Designing a minibinder against a Mesorhizobium DUF982 protein

The target is a DUF982 domain-containing protein from Mesorhizobium.

Target sequence: MMDNKPFEKPVVVELGHVGKYREIRSTQEAAECLMTVWPLNRGPRHRDALDTCLKVLEGYRSTADARRALVEAAKESDVLVPDERLSDGKLPERKLPEDKLH

Starting binder: SLREQGLRYARIFFRMFRRRVLRVLRRKGVTLREAKEYMRRRLSEARNEAELIDIFLDVAAELLGVPRQ

Predicted complex (target, then binder):
Amino acid sequence: MMDNKPFEKPVVVELGHVGKYREIRSTQEAAECLMTVWPLNRGPRHRDALDTCLKVLEGYRSTADARRALVEAAKESDVLVPDERLSDGKLPERKLPEDKLH
Amino acid sequence: SLREQGLRYARIFFRMFRRRVLRVLRRKGVTLREAKEYMRRRLSEARNEAELIDIFLDVAAELLGVPRQ
């Protein structure tokens, strides 16, 4: 059984092409992004975030810990969309909700 | 323990990515049972948590068909 509670507040990241945003709403979504679509300029914060997410999914750590670690990984890779850019209350209209892991 | 952590990581991985892994394995002619044993064996080689995560990412990339950096 996986412990996959929603984040209190989504983490918005810009992955791949400029202007391509993803809204990460849970620990499982975070782990999926970290394992499948994370940018090449990643480092120790990426590893820490994945480790934290896996521990949260197993119930050893809090969901807030996973969110916090994800934010640090996003900062490390320069993909975090900061809250002030979101203060207009809108994500860009494009978001990719479905996951095609082929 | 480190061994138990590795076994839990393997279990969550195959639950999270079952469909995608099966697609990759079918193409390679490898059974799911063989893939699980492979991941567990590789994870058992870890001497600490940092190695455990590094090995996990390597094996996960192989089983998902994505490049490892």

Every structure and binding outcome here is computed rather than measured.

Engineered into the starting binder, Phe13Trp and Phe56Asp greatly loosen predicted binding, leaving no reliable model of the complex. Phe13, on the binder's first helix, has no steady contact, while Phe56, on its third, rests against target Met35 and Leu50. A charge on that greasy patch is probably costly, though the tryptophan may share the blame.

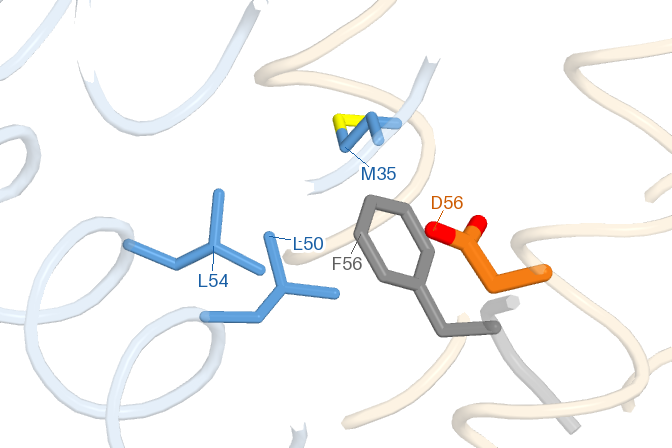
Phe56Asp beside target Met35, Leu50 and Leu54, with the old side chain gray, the new one orange and target residues blue. These views use one predicted model apiece and draw its polar contacts as dashes; only those that persist from model to model count as bonds in the text.

The Ile12Val candidate is judged far worse than the working design, still the starting sequence, in predicted binding. Ile12, on the first helix, nestles among target Met2, Leu54, Leu57 and Glu58; with valine, the binder finds no convincing placement. Losing a single carbon seems enough to spoil a close fit.

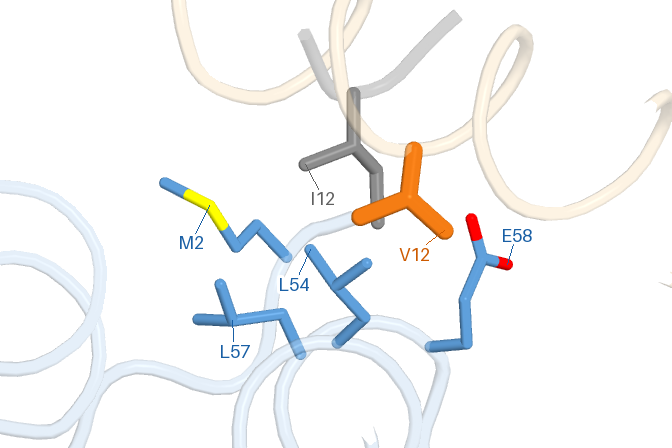
Ile12Val with target Met2, Leu54, Leu57 and Glu58.

Gln5Glu, Tyr9Leu and Ile53Glu, when placed in the working design, shift predicted binding unfavorably. On the third helix, Glu53 trades packing against target Arg47 for a salt bridge. On the first, Glu5 brings a like charge near target Asp51, while Leu9 loses tyrosine's hydrogen bond to that aspartate and only grazes target Leu54. The costs apparently outweigh the new bridge.

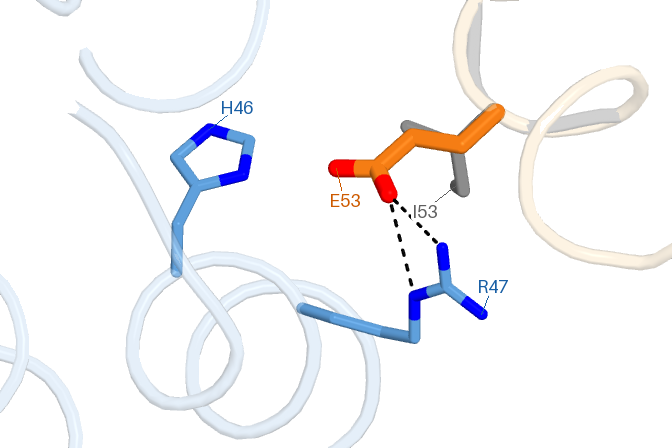
Ile53Glu near target His46 and Arg47, with the old binder laid onto the new pose.

In terms of predicted binding, Phe17Arg is a large step backward. Phe17, on the first helix, lies against target Glu32 and Met35. Arginine might seem a partner for the glutamate, yet no credible complex emerges, suggesting that this spot needs a nonpolar surface.

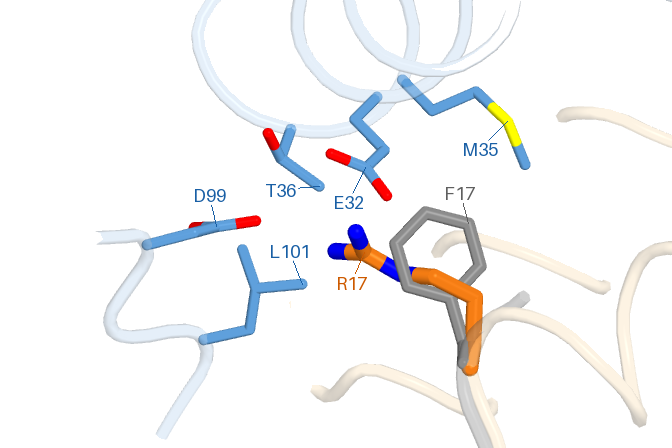
Phe17Arg laid onto the earlier pose, near target Glu32, Met35 and Thr36.

Introduced into the working design, Val66Ile tightens predicted binding and is carried forward. Valine, in the binder's terminal loop, makes no lasting contact, whereas isoleucine reaches target Thr36. The extra carbon plausibly extends the packed surface.

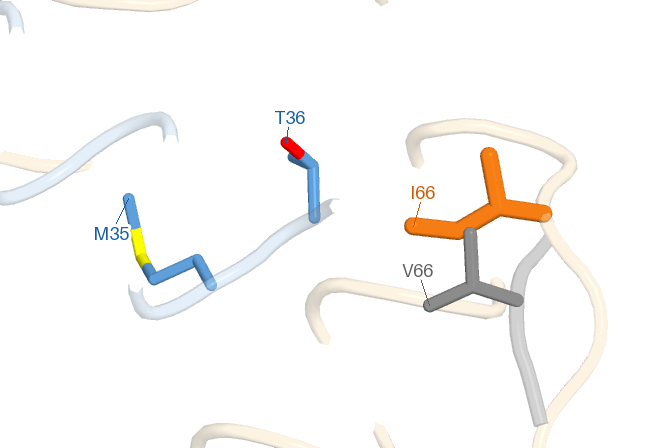
Val66Ile beside target Met35 and Thr36.

Compared with this new working design, the Phe17Leu candidate is predicted to bind worse. Leucine keeps the contact with target Met35 but loses Glu32. Being nonpolar is apparently not enough, and the breadth of the ring probably matters.

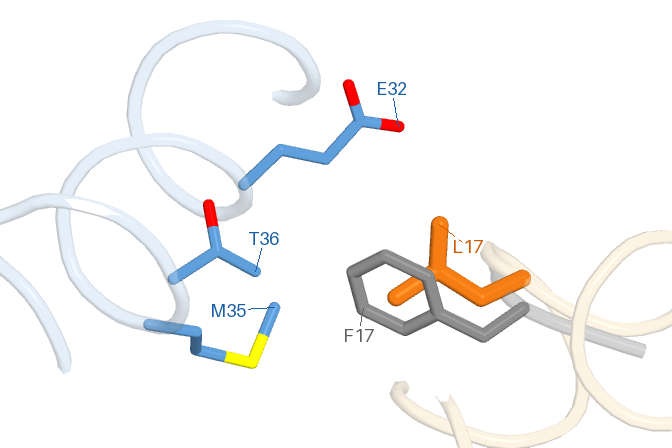
Phe17Leu with target Glu32, Met35 and Thr36.

Glu4Ala, Ala50Trp and Phe56Leu together shift predicted binding strongly for the better, and all are kept. Binder position 4 has no steady contact either way. Trp50, on the third helix, leans on target Arg47 as alanine did. Leu56 retains target Met35 but gives up the ring's contacts with Leu50 and Leu54. Meanwhile, binder Glu49 and Asp54 gain salt bridges to target Lys55 and Arg47, respectively, so the helix may be seated better.

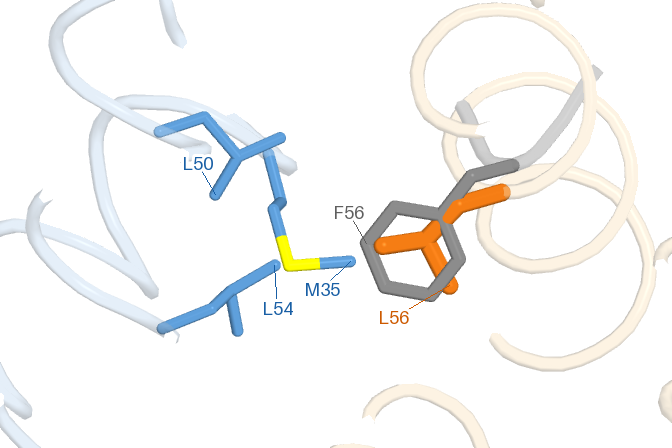
Phe56Leu with target Met35, Leu50 and Leu54.

For predicted binding, Arg33Glu with Trp50Glu is an improvement, and both join the working design. Position 33, on the binder's second helix, engages the target in neither form. Glu50 preserves the packing against target Arg47 and adds a salt bridge. That pairing is a plausible explanation, although neither replacement is tested alone.

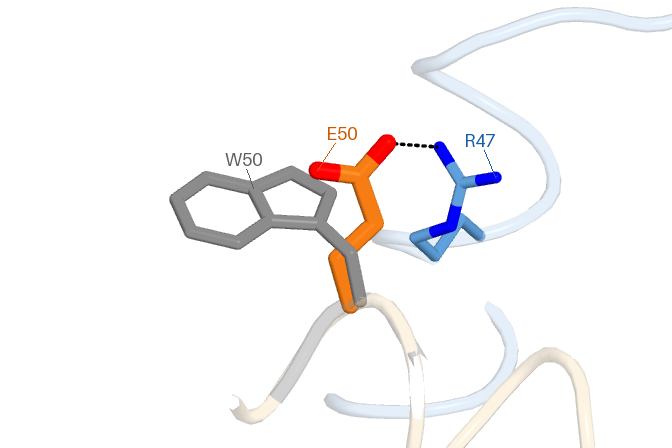
Trp50Glu beside target Arg47.

Built into the working design, Tyr9Leu and Ile12Asn sharply loosen modelled binding. Leu9 still meets target Leu54 but cannot hydrogen bond to Asp51. Asn12 hydrogen bonds to target Glu58 while abandoning Met2, Leu54 and Leu57, and binder Ile53 loses target Leu50. A polar contact looks like poor compensation for so much hydrophobic packing.

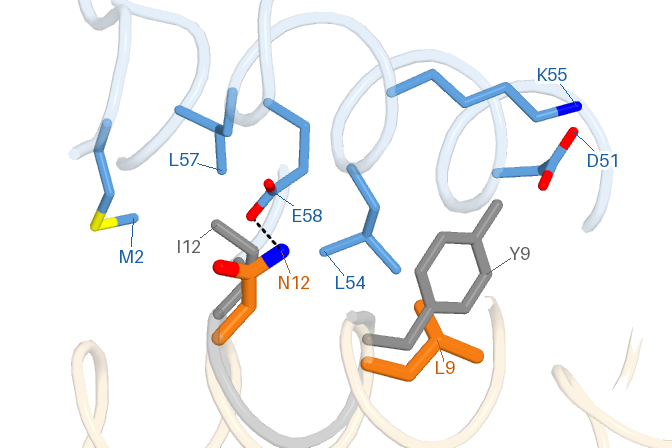
Ile12Asn and Tyr9Leu with target Met2, Asp51, Leu54, Leu57 and Glu58.

The candidate carrying Arg11Tyr, Arg15Glu and Met16Thr, all on the first helix, is judged worse in predicted binding. Tyr11 gains a hydrogen bond to the backbone of target Met1, and Thr16 gains one to target Gln28. However, Thr16 lacks methionine's contact with target Ala31, and Glu15 largely surrenders arginine's packing against target Met1 and Met2. Again, hydrogen bonds seem not to repay lost packing.

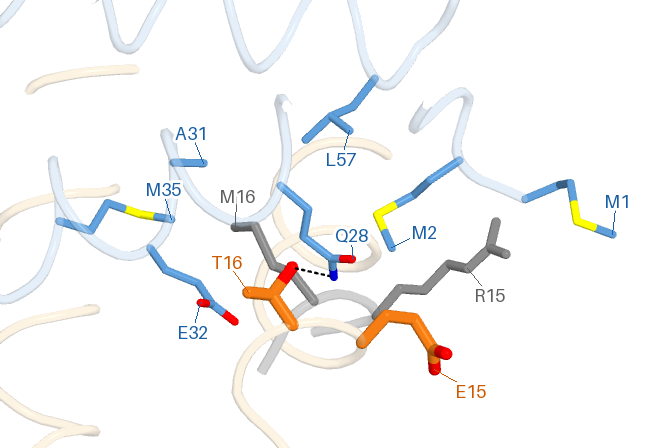
Met16Thr and Arg15Glu with target Met1, Met2, Gln28, Ala31 and Glu32.

Leu56Phe, when placed in the working design, shifts predicted binding far in the unfavorable direction. The restored ring adds target Leu50 and Leu54 to Met35, but binder Arg8 loses its salt bridge to target Glu58, and binder Leu57 leaves target His46. The bulkier residue may disturb the fit elsewhere. This lone reversal supports a contribution from Phe56Leu to the earlier gain.

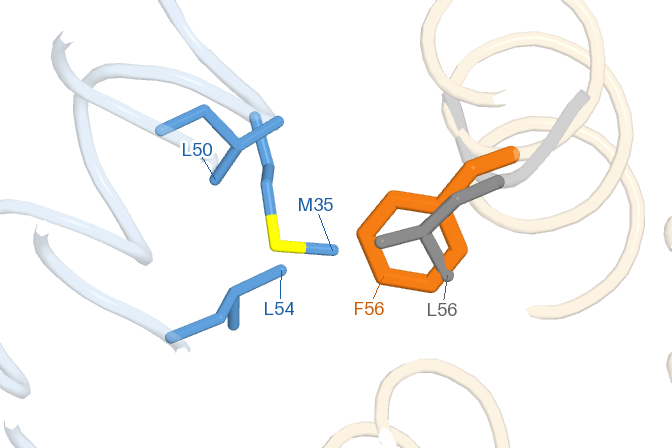
Leu56Phe with target Met35, Leu50 and Leu54.

In computed binding, Arg15Gln with Gln69Met is neither a gain nor a loss, so the working design stands. Gln15 covers target Met1 and Met2 as arginine does, hinting that positive charge is dispensable there. At the binder's tip, Met69 settles against target Leu40 and Arg42, which glutamine only brushes, without evident benefit.

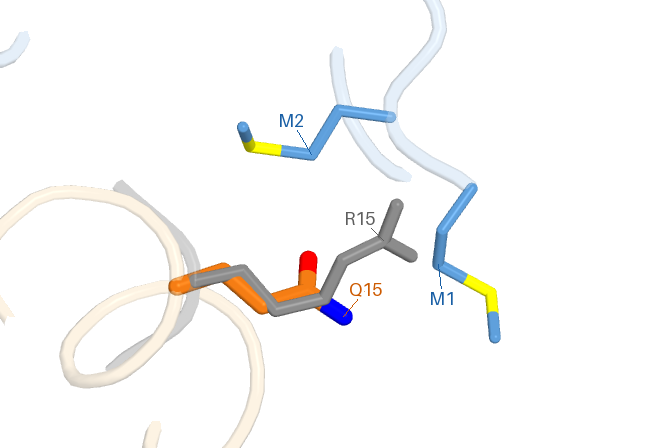
Arg15Gln beside target Met1 and Met2.

Engineered into the working design, Arg8Trp and Ile66Tyr greatly weaken predicted binding. On the first helix, Trp8 keeps arginine's packing against target Glu58 and Tyr60 and adds Leu54 and Lys55, but forfeits the salt bridge to Glu58. Tyr66 meets target Thr36 as isoleucine does. Binder Arg15 picks up a bridge to that glutamate while leaving target Met1, apparently a poorer arrangement, though either replacement could be responsible.

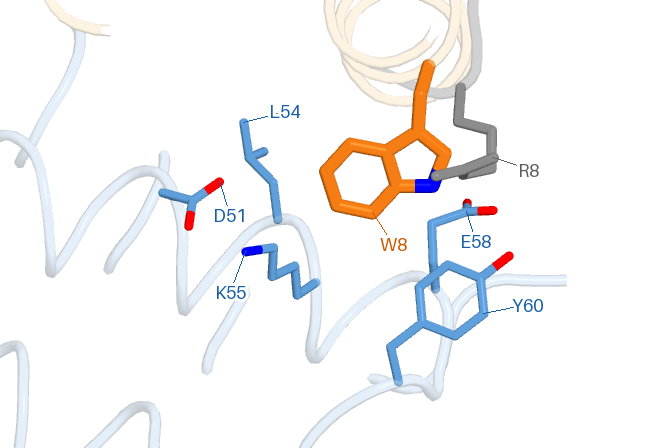
Arg8Trp with target Leu54, Lys55, Glu58 and Tyr60.

The Gln5Tyr, Ile12Lys and Arg15Leu candidate is predicted to bind far worse than the working design. Tyr5 gains packing against target Lys55, but Leu15 lets go of target Met1 and Met2. Lys12 loses target Met2 and Leu54 and pairs with Glu58, whose bridge to binder Arg8 disappears. The lysine may simply displace an existing partner while sacrificing hydrophobic contact.

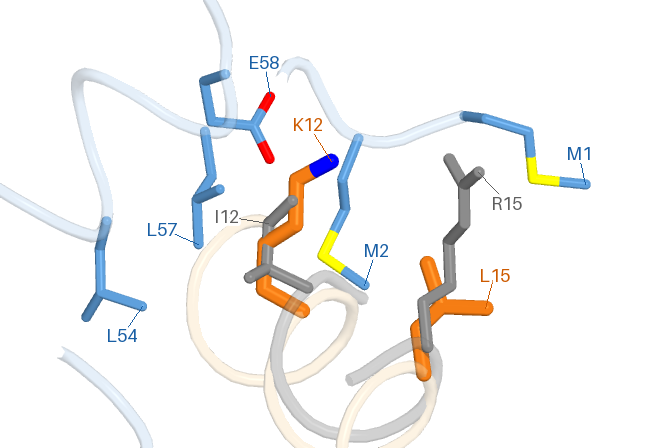
Ile12Lys and Arg15Leu with target Met1, Met2, Leu54, Leu57 and Glu58.

Tyr9Ile, Ile53Glu and Asp54Ser, placed together, shift predicted binding steeply downward. Ile9 lacks the hydrogen bond to target Asp51, and Ser54 drops the salt bridge to target Arg47. Glu53 bridges to that arginine instead and hydrogen bonds to its backbone and to target His46, but loses isoleucine's packing against target Leu50 and Asp51. The new polar network seems an inadequate substitute.

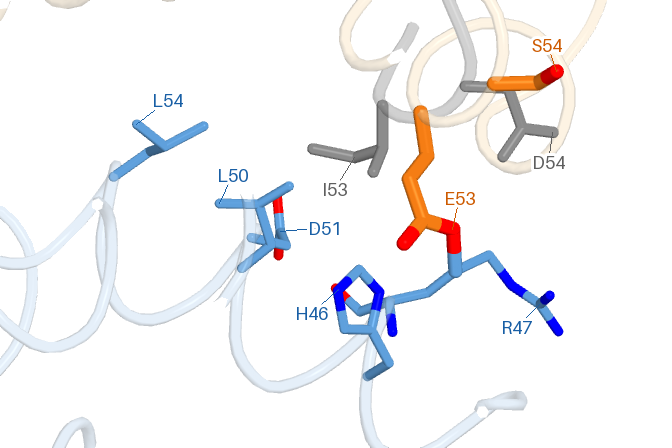
Ile53Glu and Asp54Ser with target His46, Arg47, Leu50 and Asp51.

In terms of predicted binding, Gln69Asn is about level with the working design and is not kept. Glutamine skims target Leu40 and Arg42, and asparagine only Leu40, consistent with a terminus that contributes little.

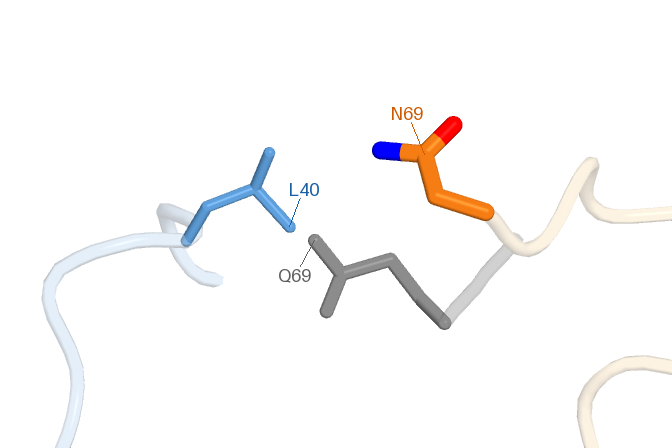
Gln69Asn near target Leu40, with the old binder laid onto the new pose.

Introduced into the working design, Ile12Tyr loosens predicted binding. Tyrosine keeps target Met2 and Glu58 but misses Leu54 and Leu57, and neighboring binder residues Arg8, Phe13 and Arg15 also lose contacts. The ring is probably the wrong shape for this recess.

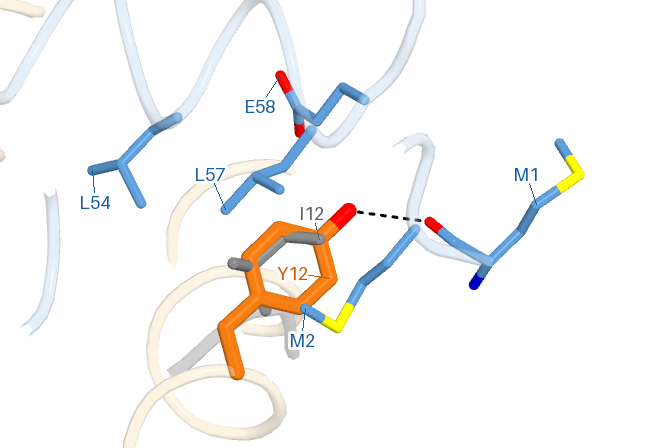
Ile12Tyr with target Met2, Leu54, Leu57 and Glu58.

The Ile12Met, Met16Phe and Ile66Phe candidate is judged far worse in modelled binding. Of isoleucine's partners, Met12 retains only target Glu58. Phe16 exchanges target Ala31 and Glu32 for Met2 and Leu57, while Phe66 stays on target Thr36. The whole binder shifts, perhaps because Phe16 intrudes where Ile12 used to sit.

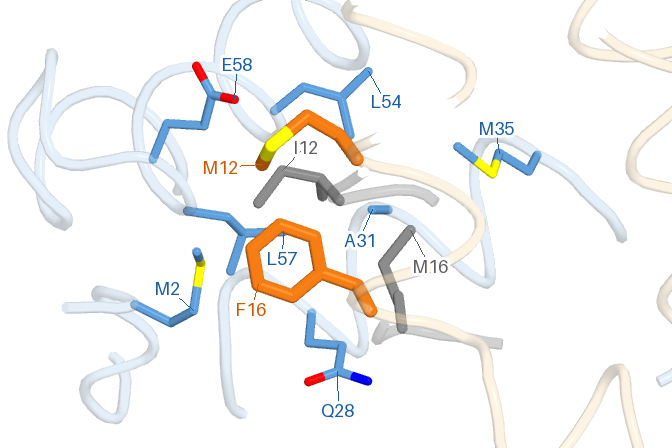
Met16Phe and Ile12Met with target Met2, Gln28, Ala31, Leu57 and Glu58.

The best design overall carries Glu4Ala, Arg33Glu, Ala50Glu, Phe56Leu and Val66Ile. It is predicted to bind far better than the start, with a confidently modelled interface.

Final binder: SLRAQGLRYARIFFRMFRRRVLRVLRRKGVTLEEAKEYMRRRLSEARNEEELIDILLDVAAELLGIPRQ

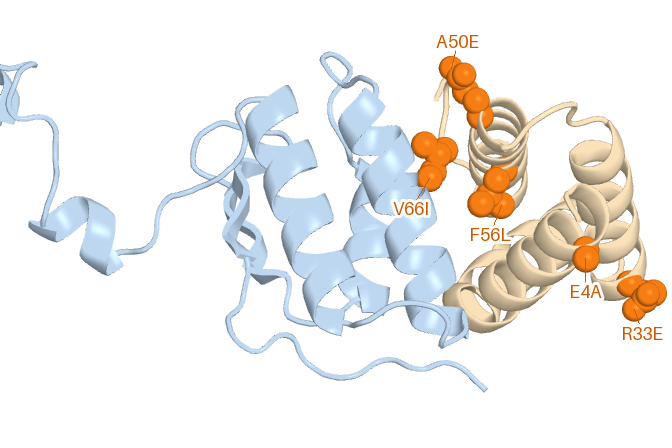
The final complex, with the target pale blue, the binder pale orange and side chains that differ from the start as orange spheres.

On the binder's first helix, the predictions favor isoleucine at 12, fitted against target Met2, Leu54, Leu57 and Glu58, and phenylalanine at 17, over target Glu32, Met35 and Thr36. Single replacements support both. Combined replacements suggest, less directly, keeping Arg8 for target Glu58, Tyr9 for target Asp51, Met16 for target Ala31 and its neighbors, and arginine or glutamine at 15 for the target's opening methionines.

On the third helix, they favor leucine over phenylalanine at 56 and, more tentatively, hydrophobic Ile53 flanked by acids at 50 and 54 that pair with target Arg47. In the binder's tail, isoleucine at 66 suits target Thr36, while position 69 appears tolerant. The predictions argue against resizing Ile12, putting charge on the hydrophobic patches, trading packing for polar bonds, and adding bulk that gains local contacts at the expense of the surrounding fit.